Side-chain preferences of a minibinder against a FeoA-like protein

A phenylalanine on a helix of the target, close beside a strand with an accessible backbone edge, is the landmark of this binding site. The target is a ferrous iron transporter FeoA-like domain-containing protein from Bacillota, and the design is an 85-residue minibinder.

Target sequence: MLNTAMAFEKDFSLRGMIPASMLEAGRPMKIVRIQGRDKTRSFLAGLGFTEGSEVTVVSELAGNVIFKIKDARVALGREMASRILVG

Starting binder sequence: DNQEKIRELLKTAVEALSENDDDFKFAVSVILVDENGNLFEVFLTIVRKNGKHTLSIETGLSEEKKKKLEKIFKKEFEKQRKLAQ

Co-folded model of the target and the binder:
């Protein structure tokens, strides 16, 4: 059985999932998980952010991340963007 | 306080919308304090389509309180847009 402390050190970032707020611009990435409560996840889904969707960071301005998703541009605050995990 | 959070949020929104005139969506959440000191979350969406801006919020407040809060957001949004000119 693997050491539980060692498995805990393998967080989402180490498994190839990173927050969309940390992406470089221009690289298409696939959404693998959306963190948060049901309301947060539903809100993001209504904007086009769903697991399996492709998202590209276009730019960043004043703490907001501007995405291209499903042929639309959507700006999310950095905290909200950090809840979108890509891989 | 709520007014300061709303002001800073909408200043940021106007900055993002000022990058170009294309159709655009700005979406964010903020934690505010109600009259009893309880925290509640507000989801803000601002949509620009064909040069027109539409602001809406989603919250767990009653419809009457939501409408009052939405007017505050709309007023501050217009104030920030004017200041950015």

Nothing here is measured in the laboratory: all structures and effects on binding are a model's predictions.

The landmark is target Phe43. In the starting complex, the binder's first strand pairs with the target through backbone hydrogen bonds, from binder Lys25 and Ala27 to target Arg73, Ala75 and Gly77. The binder also has a Phe43 of its own, on its second strand. Each variant makes one mutation in the template, meaning the best design so far, and is compared with it.

Variant 1. What does Ala27Leu, in the binder's first strand, do to the complex? Result: Predicted affinity decreases, and the template is unchanged. Besides making its backbone hydrogen bonds, Ala27 rests against target Phe43 and Leu47. With leucine, the binder cannot be placed reliably on the target. A likely reason is that strand pairing holds this position so close to the target that a methyl group fits and a longer, branched side chain does not.

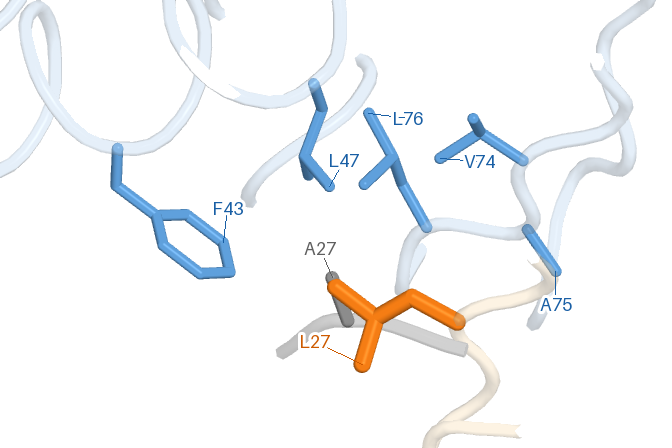
Ala27Leu with target Phe43, Leu47, Val74, Ala75 and Leu76, showing the old side chain in gray, the new one in orange and target residues in blue. The close-ups each come from a single predicted structure, whose polar contacts are dashed; a bond that most other predictions lack is treated as absent in the text.

Variant 2. How does Phe43Val, in the binder's second strand, fare? Result: It is predicted to be damaging and is not kept. The binder's phenylalanine lies against target Lys39, Thr40, Phe43 and Met80, whereas the valine variant has no dependable modelled arrangement. Valine is also nonpolar, but is probably too short to cover the surface that the ring spans.

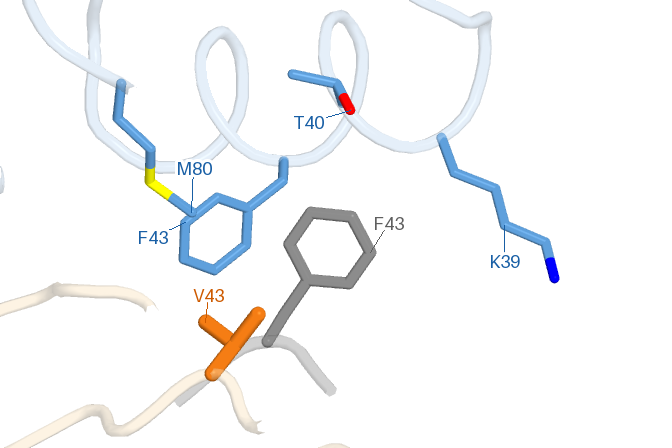
Binder Phe43Val with target Lys39, Thr40, Phe43 and Met80.

Variant 3. What is the effect of Asp1Ser, at the binder's amino terminus? Result: Predicted affinity is about the same, so the template stays. Neither residue holds a lasting contact with the target, which probably explains why losing the negative charge matters little.

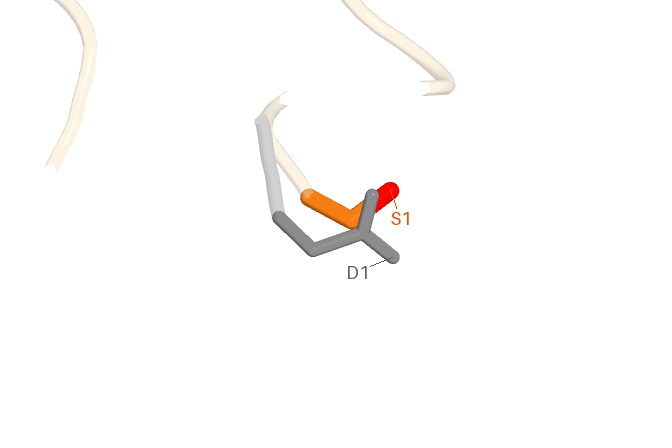
Asp1Ser, with no target residue near enough to be drawn.

Variant 4. What follows from Glu41Gln, in the binder's second strand? Result: The predicted effect is neutral, and Glu41 remains. Glutamate only grazes target Thr40 and Arg83, and glutamine grazes target Arg37 and Thr40. An acid near an arginine can form a salt bridge, but this marginal contact appears to contribute little.

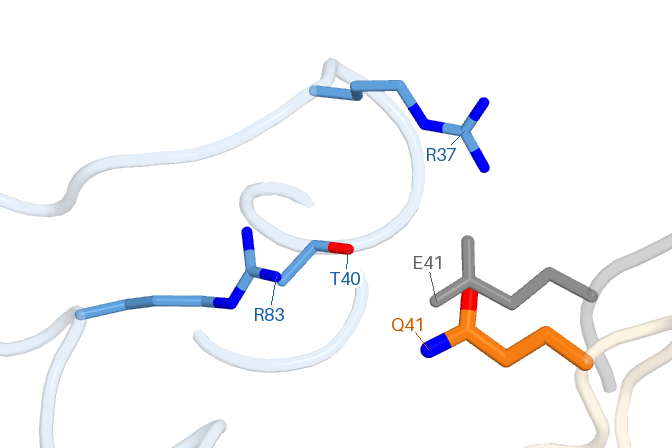
Glu41Gln with target Arg37, Thr40 and Arg83.

Variant 5. How does the complex respond to Phe24Ser, in the binder's first strand? Result: The mutation is predicted to be tolerated, with no clear gain, and is not adopted. Phenylalanine sits against target Ile66, Arg73 and Ala75, while the small, polar serine retains only Arg73. The lost contacts would suggest a penalty, so they do not explain the outcome. This ring seems more dispensable than the one at binder position 43.

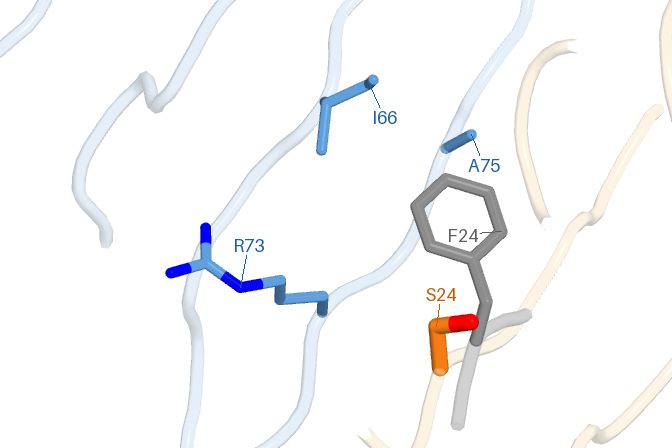
Phe24Ser with target Ile66, Arg73 and Ala75.

Variant 6. What happens with Thr12Glu, in the binder's first helix? Result: Predicted affinity is essentially unchanged, and the template keeps Thr12. Both side chains merely brush target Ala62 and Asn64. The position probably lies far enough toward the rim to leave the new charge in water.

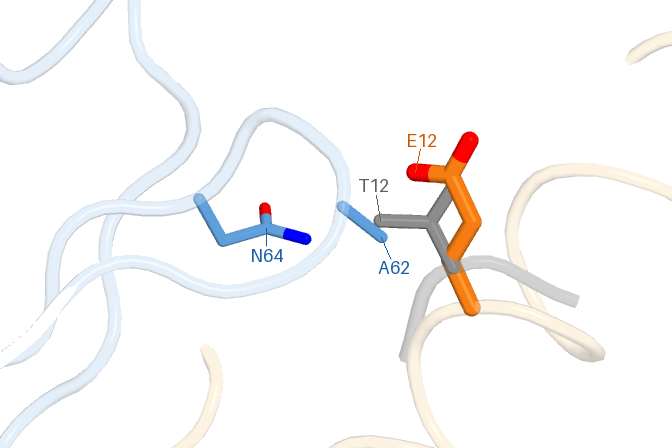
Thr12Glu with target Ala62 and Asn64.

Variant 7. What does Val28Asn do in the binder's first strand? Result: Predicted affinity increases greatly, and this variant becomes the template. Valine and asparagine both make only faint contact with target Phe43, Gly77 and Met80, so the contacts do not account for the gain. One possibility is that a small amide, able to donate and accept hydrogen bonds, suits the end of the paired strands better than a branched hydrocarbon does.

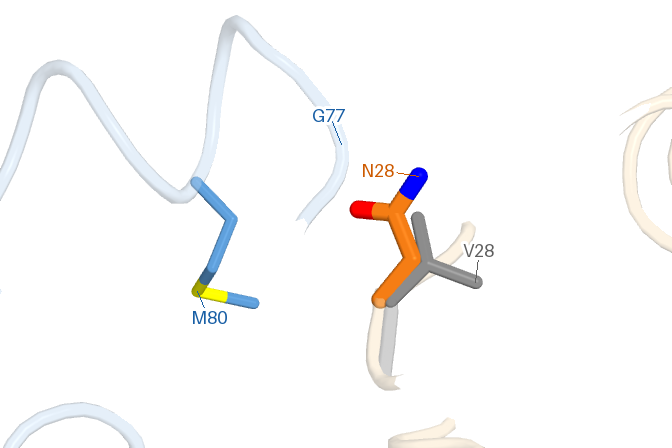
Val28Asn with target Gly77 and Met80.

Variant 8. At the same binder position, how does Asn28Asp compare? Result: The predicted effect is negative, and Asn28 stays. Aspartate skims target Phe43, Gly77 and Met80 just as asparagine does. The two have nearly the same shape, which points to chemistry: a negative charge may be costly beside this largely nonpolar patch, or the amide's hydrogen bond donor may be missed.

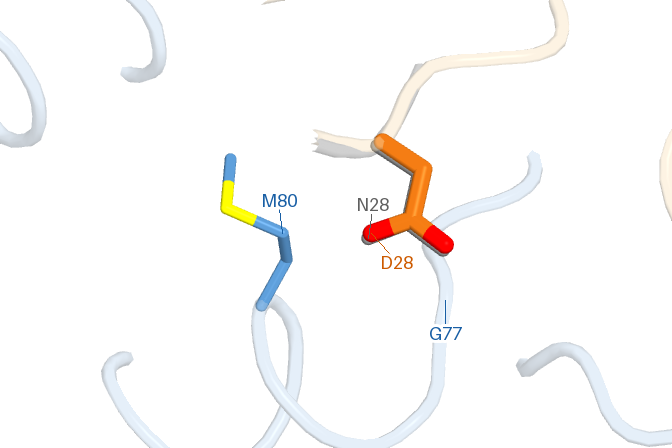
Asn28Asp with target Gly77 and Met80.

Variant 9. What comes of Ala16His, in the binder's first helix? Result: It is predicted to destabilize the complex and is set aside. Alanine lightly touches target Leu61, Asn64 and Ala75. Histidine reaches farther to press on target Ile66 and Ala75, and binder Glu19 gains contact with target Leu61. The added contact does not pay off, perhaps because a bulky, polar ring is a poor match for these nonpolar neighbors.

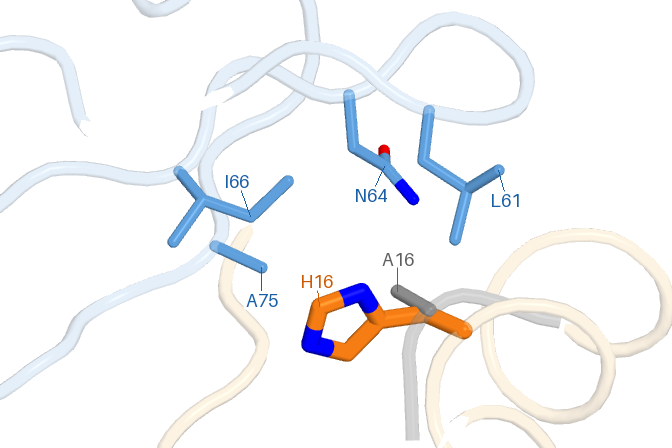
Ala16His with target Leu61, Asn64, Ile66 and Ala75.

Variant 10. How does Leu44Tyr, in the binder's second strand, affect the design? Result: Predicted affinity decreases sharply, so Leu44 is retained. Either residue has only a glancing contact with target Phe43, and in the variant binder Phe26 picks up contact with target Ala75. Neither observation explains so large a loss. The bigger tyrosine might disturb the binder's own packing.

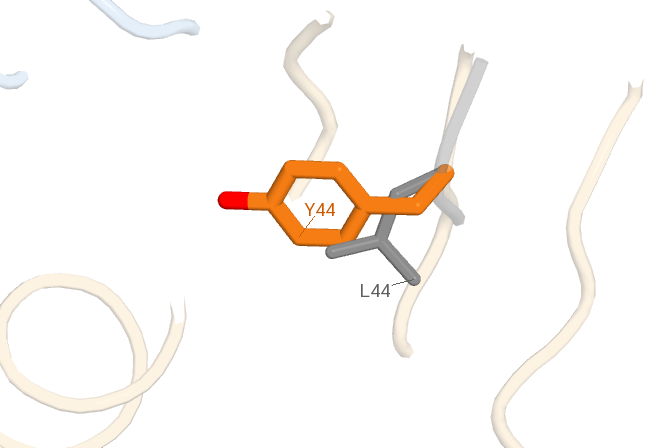
Leu44Tyr, with no target residue close enough to appear.

Variant 11. What is the outcome of Asn28Met, in the binder's first strand? Result: The mutation is predicted to be severely damaging, and the template keeps asparagine. In place of light contacts with target Phe43, Gly77 and Met80, methionine bears directly on Gly77, while binder Glu19 meets target Leu61. Taken with valine and aspartate, this suggests that the position prefers a side chain that is at once short, polar and uncharged.

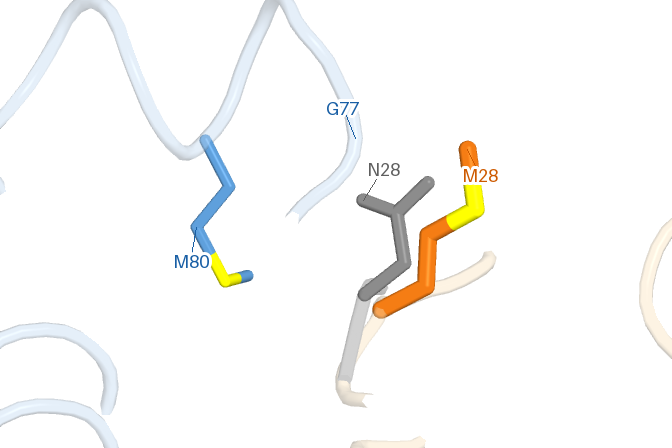
Asn28Met with target Gly77 and Met80.

Variant 12. What does Gly60Lys do in a binder loop? Result: It is predicted to be tolerated but brings no advantage, and it is not carried forward. Glycine has no persistent contact with the target, and lysine just reaches target Lys39. Binder Glu19 again meets target Leu61. The two flexible lysines can probably keep their like charges apart in solvent.

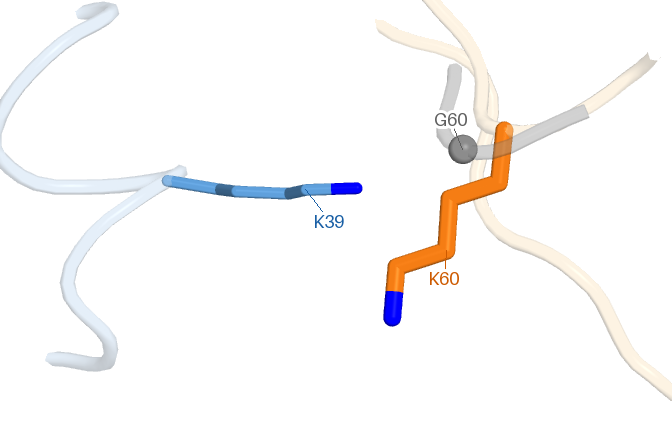
Gly60Lys with target Lys39.

Variant 13. With Asn28 now next door in the binder's first strand, how does Ala27Leu fare? Result: The predicted effect is strongly negative, and Ala27 stays. Alanine still nestles against target Phe43 and Leu47, with its backbone bonded to target Ala75 and Gly77. Leucine again leaves the binder's placement uncertain, so the new neighbor apparently makes no extra room.

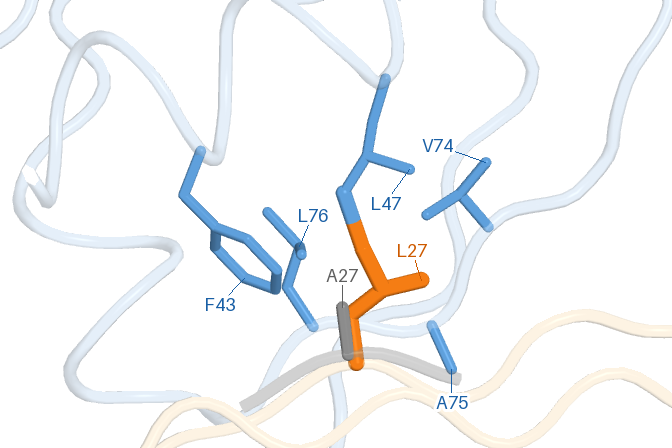
Ala27Leu with target Phe43, Leu47, Val74, Ala75 and Leu76.

Variant 14. What follows from Phe26Met, also in the binder's first strand? Result: Predicted affinity decreases, and the mutation is dropped. In the template, phenylalanine leans on target Asn64, whereas methionine leans on target Ala75. Nearby, target Arg73 loses both its contact with binder Phe24 and its backbone hydrogen bond to binder Lys25. Target Leu47 now meets binder Lys25 instead of Ala27, and binder Glu19 touches target Leu61. The rigid ring may help seat the paired strand in a way that flexible methionine cannot.

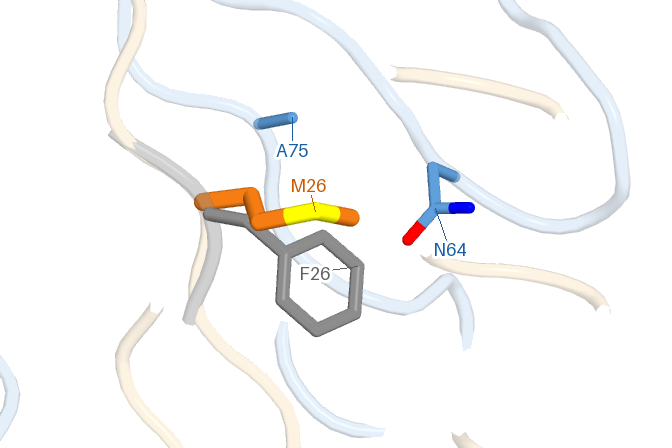
Phe26Met with target Asn64 and Ala75.

Variant 15. How does the complex respond to Ala27Trp, in the same binder strand? Result: This mutation is predicted to destabilize the complex greatly, and the template stands. Alanine fits against target Phe43 and Leu47 while its backbone pairs with the target strand, but tryptophan yields no trustworthy bound structure. Aromatic and aliphatic replacements both do poorly, so size is the likely obstacle.

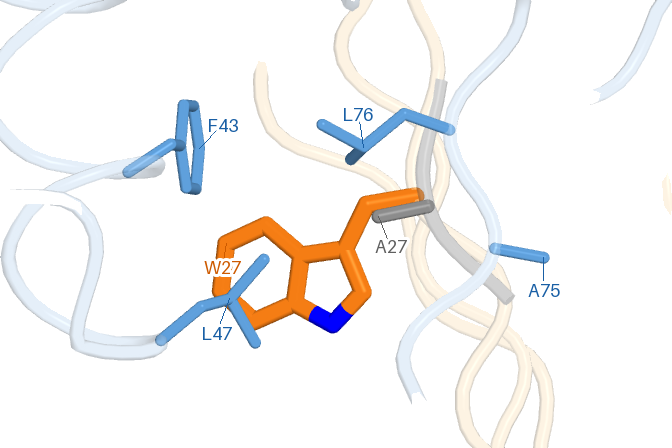
Ala27Trp with target Phe43, Leu47, Ala75 and Leu76.

Variant 16. What happens with Glu15Tyr, in the binder's first helix? Result: It is predicted to be advantageous, and Tyr15 joins Asn28 in the template. Glutamate rests on target Ala62 alone, while tyrosine covers both Leu61 and Ala62. An aromatic ring plausibly suits this nonpolar patch better than a charged side chain. Binder Glu19 also gains contact with target Leu61, but that contact appears in neutral and unfavorable variants too, so it is unlikely to explain the gain alone.

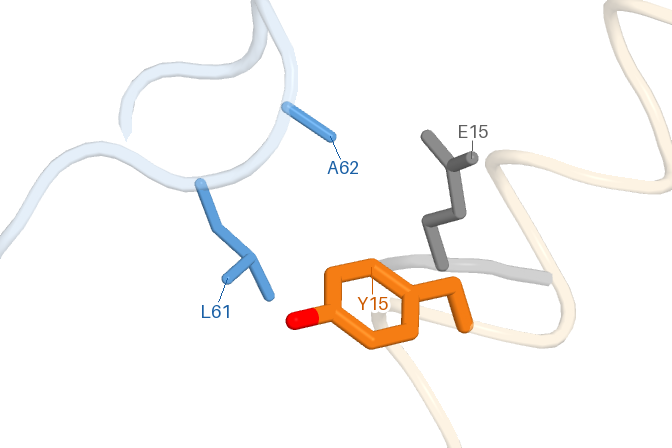
Glu15Tyr with target Leu61 and Ala62.

Variant 17. What is the effect of Ala16Val, in the same binder helix? Result: Predicted affinity increases by a wide margin, and the variant becomes the template. Alanine scarcely reaches target Leu61, whereas valine sits snugly against it. Its added methyl groups probably fill a small nonpolar gap without the bulk or polarity of histidine. Histidine and valine are tested on different templates, however, so valine's benefit could depend partly on Tyr15.

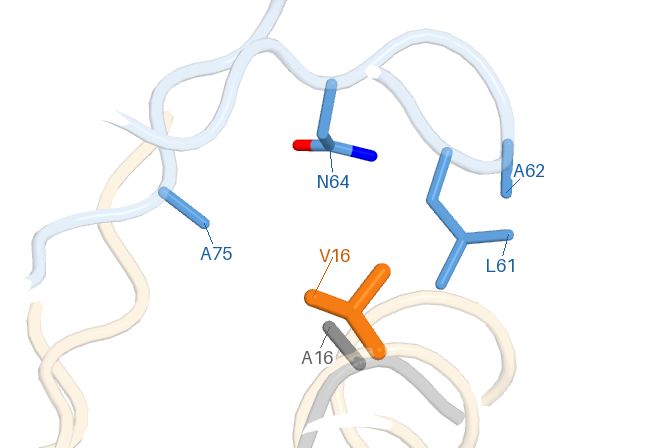
Ala16Val with target Leu61, Ala62, Asn64 and Ala75.

The best design overall is variant 17, which combines Glu15Tyr, Ala16Val and Val28Asn. Its predicted affinity is far higher than that of the starting binder, and its interface is modelled with confidence.

Final binder sequence: DNQEKIRELLKTAVYVLSENDDDFKFANSVILVDENGNLFEVFLTIVRKNGKHTLSIETGLSEEKKKKLEKIFKKEFEKQRKLAQ

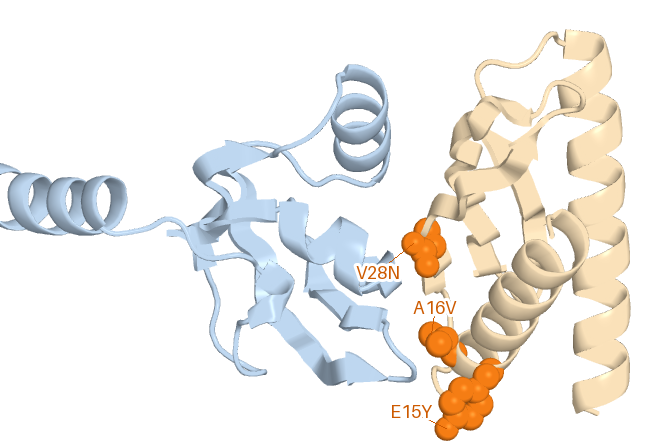
The whole final complex, with the target in pale blue, the binder in pale orange and the side chains that differ from the start as orange spheres.

The predictions favor a binder built around strand pairing, with the backbone of Lys25 and Ala27 bonded to target Arg73, Ala75 and Gly77. In the final model, binder Asn20 and Asp21 add hydrogen bonds to target Arg73, though no variant tests them. Binder position 27 calls for a very small side chain against target Phe43 and Leu47. Phenylalanine is preferred at binder position 26, beside target Asn64, and at binder position 43, across target Lys39, Thr40, Phe43 and Met80. Position 28 does best with the short, neutral amide of asparagine. On the binder's first helix, the predictions favor an aromatic ring at 15 over target Leu61 and Ala62, and a compact nonpolar side chain at 16 against Leu61.

The predictions argue against bulk at binder position 27, histidine at 16, methionine at 26, valine at 43, tyrosine at 44, and valine, aspartate or methionine at 28. The mutations tried at binder positions 1, 12, 24, 41 and 60 leave predicted affinity about the same, so these appear to be the more forgiving places to vary.